The binder covers a surface of the Salibacter bacillithiol system redox-active protein YtxJ that consists of a helix with exposed nonpolar side chains and the loops beside it.

Target sequence: MSWHELKSEEELNRLLEEKPYSFAIFKHSSRCGVSSWVKRSFQSDWKAEFSDVDIFEVDVIRNRQLSQIIADNFKVYHESPQLIVIDNGKVVHHESHNNIEAESLTTIQS

Starting minibinder, 63 residues: SEEELFREFLRAAKKFADRNLNPGQQKIADAMMRKLKGASKADRKKYRNEVFSFLMKKADAAQ

This is the structural model for those sequences.
């Protein structure tokens, strides 16, 4: 599992144009303990079969504008925490809160 | 470790409930957390998800 920070809309656009390419966006709030717990649980549930998936985190408190841009571009209602799985520039799965599971990454690893 | 994550959830959930819920909701959350704390390892995920959903639904209503 390669864990990154998504810093800008420009970076997002480059990721969406890269094909073939699959990745995930993980929205969280660094100031909410329950949200931080979801992130730690997700990372703890990591298994070797998920090892090649790039995860791009977004702190929705520190980067509200990027969080809103993501919701608008993908037409996915904003929630936090939220996992959005993208395959070749298209959202193939999203889930939020207590539904977030590392196994959801298998939607792009056949 | 799984036990550390379990204890961390209980602490974070309690802090969230105290900060964001009214007293009646806090009583409900406390009962749910007691059930979770006493649960077998096989039942922990189910009960944890019930606590999480209760807290997040109430936070959304408060926002």
């Amino acid at each position: 599992m390669s864990w990154h920070e998504l810093k800008s809309e420009e970076e997002l656009n480059r990721l969406l144009e890269e094909k073939p390419y699959s990745f995930a966006i993980f929205k969280h709030s660094s100031r909410c303990g329950v949200s931080s717990w979801v992130k730690r649980s997700f990372q703890s549930d990591w298994k070797a079969e998920f090892s090649d998936v790039d995860i791009f985190e977004v702190d929705v408190i520190r980067n509200r504008q990027l969080s809103q841009i993501i919701a608008d571009n993908f037409k996915v209602y904003h929630e936090s925490p939220q996992l959005i799985v993208i395959d070749n520039g298209k959202v193939v799965h999203h889930e939020s809160h207590n539904n977030i599971e590392a196994e959801s990454l298998t939607t792009i690893q056949s | 470790s799984e036990e550390e994550l379990f204890r961390e959830f209980l602490r974070a959930a309690k802090k969230f409930a105290d900060r964001n819920l009214n007293p009646g909701q806090q009583k409900i959350a406390d009962a749910m957390m007691r059930k979770l704390k006493g649960a077998s390892k096989a039942d922990r995920k189910k009960y944890r998800n019930e606590v999480f959903s209760f807290l997040m639904k109430k936070a959304d209503a408060a926002q």

In the binder's first helix, L5, F9, A12 and F16 lie along the target from C32 to S41, and E8 pairs with target R40. The third helix meets target V34, W37, V38, H97, N98 and E101. All structures and binding outcomes here are computed predictions, not measurements. Each mutant carries binder substitutions made in the working design, the best one so far.

Following A to R at position 13, the target is predicted to be bound less well than by the starting design. Binder A13 only grazes target V34, and a long, charged arginine may fit poorly beside that nonpolar side chain. Alanine stays.

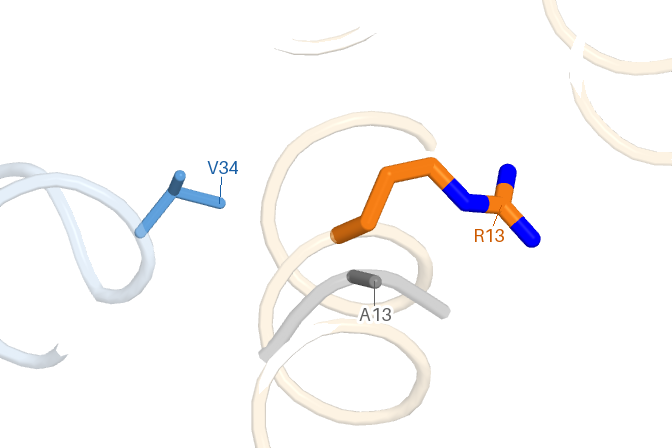
A to R at position 13 beside target V34, with the old side chain gray, the new one orange and target residues blue. Each close-up shows one of several predicted models, with close polar atoms joined by dashes; the text goes by what most predictions agree on, which may be fewer bonds.

Relative to the working design, E to V at position 8, F to W at 16 and S to T at 53 weaken the predicted association. Valine cannot keep the salt bridge to target R40, and tryptophan may crowd target C32 and V34, where F16 rests. Binder S53 hardly reaches target N98. The mutant cannot be placed reliably, so these explanations are inferences.

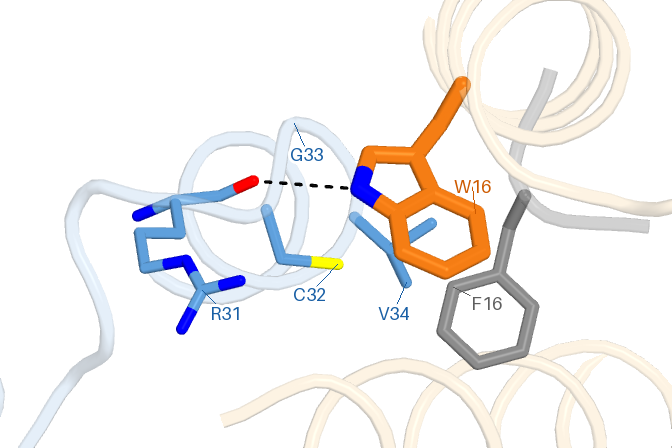
F to W at position 16, with target R31, C32, G33 and V34.

As far as predicted binding goes, combining F to V at position 9, R to F at 48 and N to Q at 49 is detrimental. Binder F9 and R48 both lie against target W37, and N49 against target N98. Valine would probably cover less of the tryptophan ring, although the effects cannot be separated.

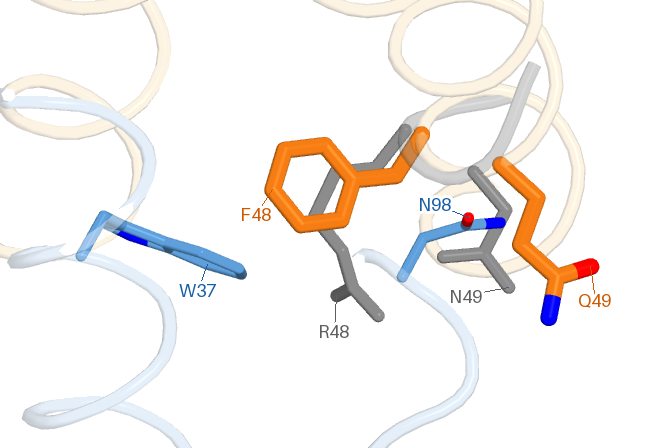
R to F at position 48 and N to Q at 49, overlaid on the earlier pose, with target W37 and N98.

The mutant with N to T at position 49 and M to L at 56 is computed to be about neutral for binding and is not retained. The original third-helix residues touch target N98 and V34, respectively. Each replacement preserves polar or nonpolar character, which may explain the tolerance, but the new contacts are uncertain.

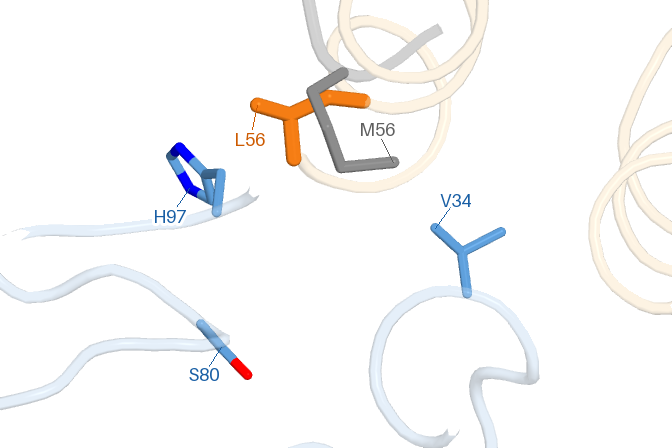
M to L at position 56, with target V34, S80 and H97.

With L to M at position 5, A to F at 12, A to H at 13 and F to H at 16, modelled binding gets worse. These substitutions remake much of the first helix's contact face. Phenylalanine may be too bulky against target G33 and V34, and histidine too polar against C32 and V34.

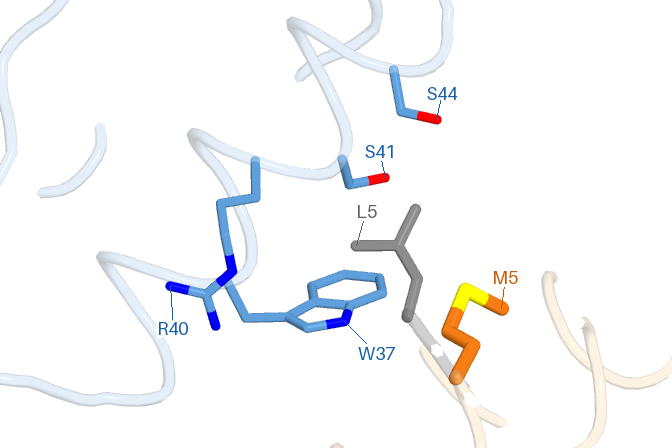
L to M at position 5, overlaid on the earlier pose, with target W37, R40, S41 and S44.

Following E to D at position 8, Y to L at 47 and F to I at 52, the target is expected to be bound better, and this mutant becomes the working design. The shorter D8 keeps the salt bridge to target R40, while position 47 has no lasting contact before or after. I52 retains target H97 and N98 but gives up V34 and V38. Elsewhere, binder L5 loses target S41, and binder D60 gains a hydrogen bond to target H97 while nearing the like-charged target E79. These mixed changes single out no cause.

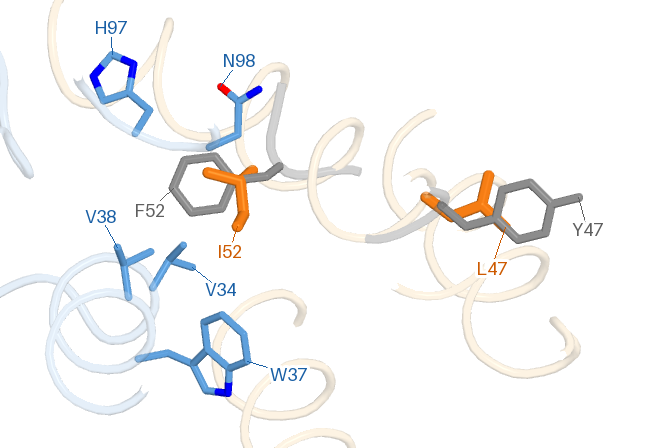
F to I at position 52 and Y to L at 47, with target V34, W37, V38, H97 and N98.

Relative to the working design, R to K at position 48 and D to E at 60 greatly weaken the predicted association. Both preserve charge, which points to shape. Lysine lacks arginine's flat guanidinium group to lay against target W37, and a longer acid in the binder's loop may miss the hydrogen bond to target H97.

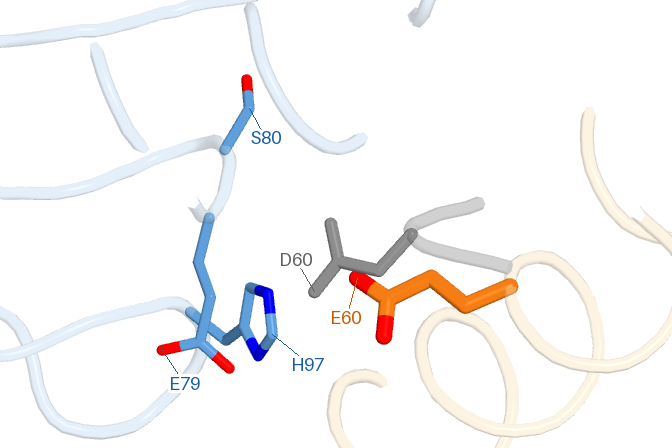
D to E at position 60, overlaid on the earlier pose, with target E79, S80 and H97.

For modelled binding, F to Y at position 9 with A to G at 13 is strongly detrimental. Tyrosine adds a hydroxyl to the ring that meets target W37, possibly without a hydrogen-bonding partner. Glycine removes the methyl group near target V34 and may loosen the first helix.

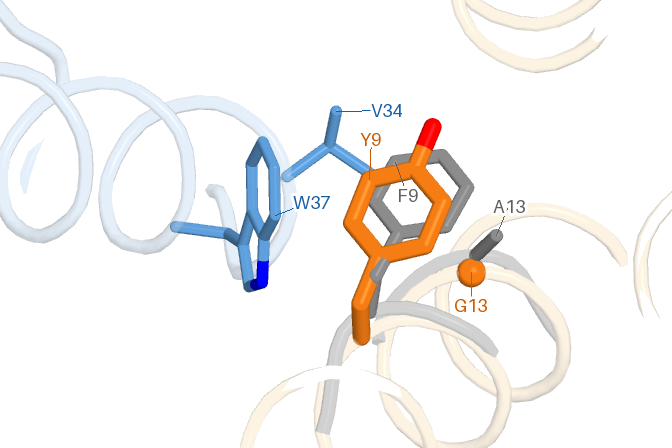
F to Y at position 9 and A to G at 13, overlaid on the earlier pose, with target V34 and W37.

The single substitution A to I at position 12 is predicted to stabilize binding and is carried forward. Alanine touches target G33 and V34, and isoleucine keeps both while also reaching W37, plausibly filling this nonpolar patch more completely. On the third helix, I52 regains target V34, and N49 forms a hydrogen bond to the backbone of target N98.

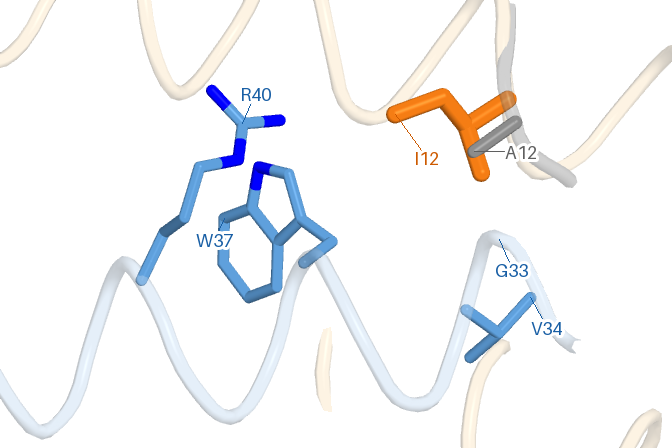
A to I at position 12, with target G33, V34, W37 and R40.

When it comes to F to W at position 9 and K to Y at 45, computed binding gets much worse. Tyrosine forfeits the salt bridge between binder K45 and target E101, and the larger ring at position 9 may not fit against target W37. Either could account for the loss.

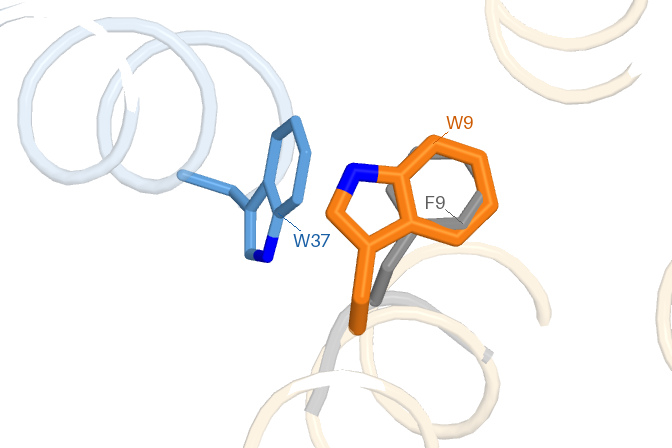
F to W at position 9, overlaid on the earlier pose, with target W37.

Following L to V at position 5, D to L at 8 and M to R at 56, the target is predicted to be bound far less well. Valine has less reach toward target W37 and R40, and leucine cannot pair with the charge of R40. Arginine introduces a charge where methionine lies against target V34 and H97. Each may contribute, though no dependable arrangement of the complex emerges.

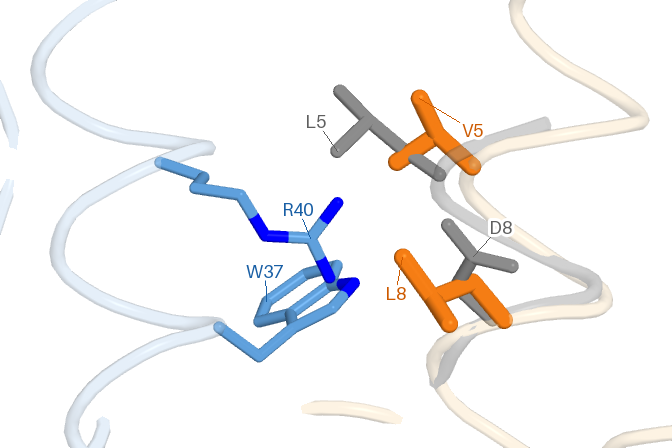
D to L at position 8 and L to V at 5, overlaid on the earlier pose, with target W37 and R40.

Relative to the working design, N to S at position 22 leaves the predicted association essentially unaltered. Neither residue maintains a target contact from this binder loop, consistent with the outcome. Asparagine stays.

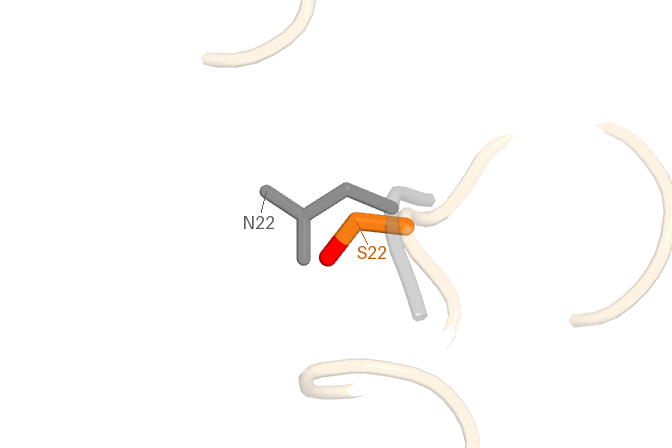
N to S at position 22, with no target residue close enough to draw.

As far as computed binding goes, combining F to Y at position 9, I to T at 12 and I to L at 52 is highly detrimental. Tyrosine and threonine bring hydroxyls to the patch around target V34 and W37, which may prefer nonpolar partners. Leucine branches differently from I52 and may fit less well against target V34, H97 and N98. The new contacts are uncertain.

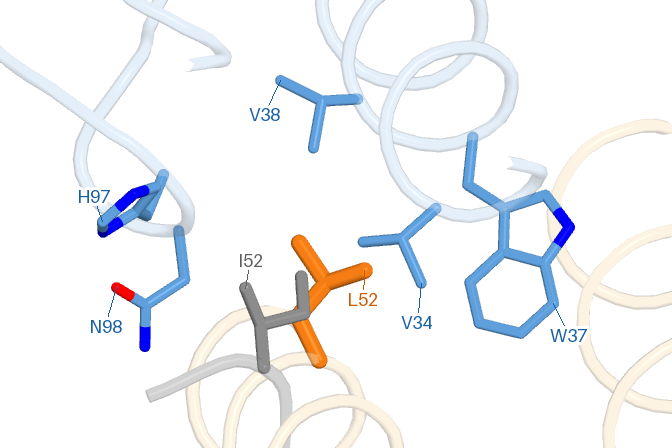
I to L at position 52, with target V34, W37, V38, H97 and N98.

The mutant with S to G at position 53 is modelled as stabilizing for binding, and it is kept. Both residues only brush target N98, but binder N49 gains a further backbone hydrogen bond to it. Removing the side chain may let the third helix settle against the target loop, despite glycine's usual cost to a helix.

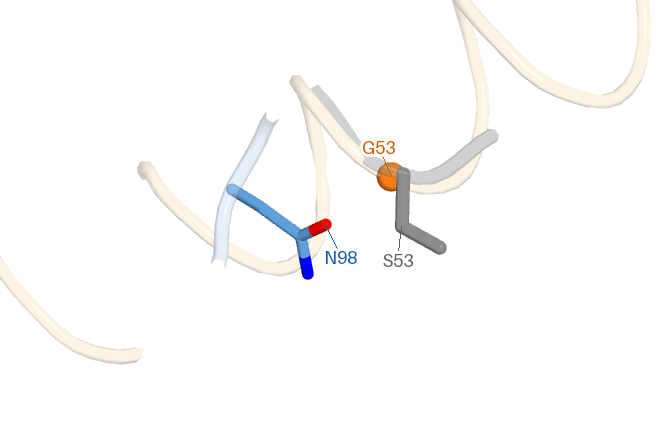
S to G at position 53, with target N98.

With L to Y at position 5 and R to S at 48, predicted binding gets far worse. Both original residues touch target W37, and L5 also meets target R40. Tyrosine may be too large for that space, while serine is probably too short to reach the tryptophan.

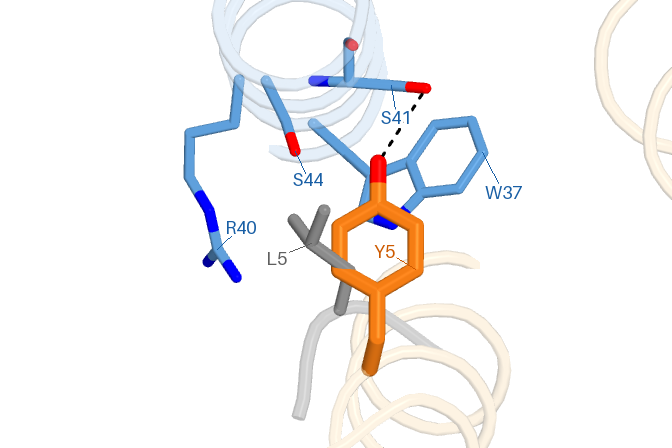
L to Y at position 5, with target W37, R40, S41 and S44.

Following E to K at position 2, Q to R at 26, A to G at 59 and A to N at 61, the target is expected to be bound better, and all four are carried forward. None of the original residues holds a target contact, and of the new ones only K2 does, forming a salt bridge from the first helix to target D45. That pairing may help, but no mutant isolates it.

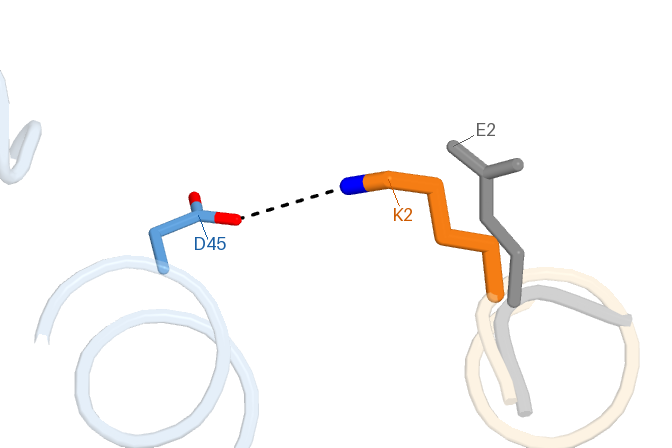
E to K at position 2, with target D45.

Relative to the working design, F to Y at position 6 and K to H at 58 strengthen the predicted association, and both are retained. These positions, in the first and third helices, make no persistent target contact before or after. Binder I52 loses a contact with target V38 that comes and goes between designs. The contacts do not explain the gain.

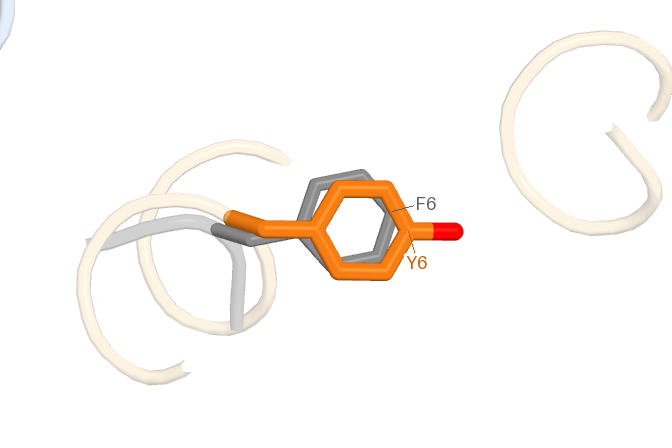
F to Y at position 6, with no target residue close enough to draw.

This last mutant is the best design overall. It is predicted to bind far better than the starting design, through a confidently modelled interface.

Final sequence: SKEELYRDFLRIAKKFADRNLNPGQRKIADAMMRKLKGASKADRKKLRNEVIGFLMKHGDNAQ

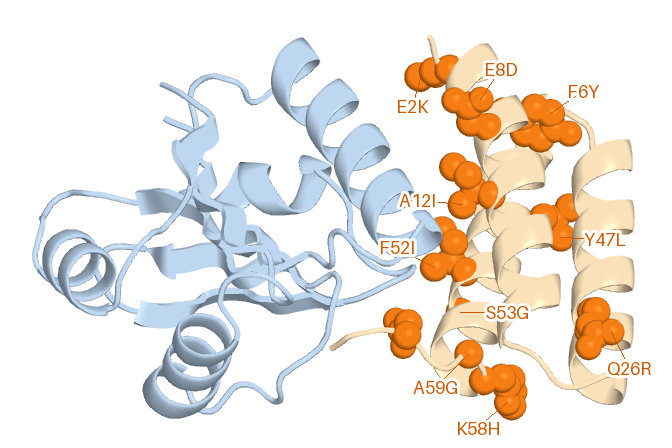
The final complex, with the target pale blue, the binder pale orange and side chains that differ from the start as orange spheres.

The predictions favor a binder that covers target V34, W37 and their neighbors with well-fitted nonpolar side chains at L5, F9, I12, F16, I52 and M56, and lays R48 against W37. They also favor an acid at position 8 for target R40 and a base at 45 for target E101. Binder N49 hydrogen-bonds to target N98, with glycine preferred to serine nearby at 53. Only I12 and G53 show a benefit as single substitutions, so the other preferences are inferred from contacts and combined changes. On that evidence, a design should avoid breaking either salt bridge, replacing L5, F9 or R48 even with similar residues, and placing charged or polar side chains against target V34.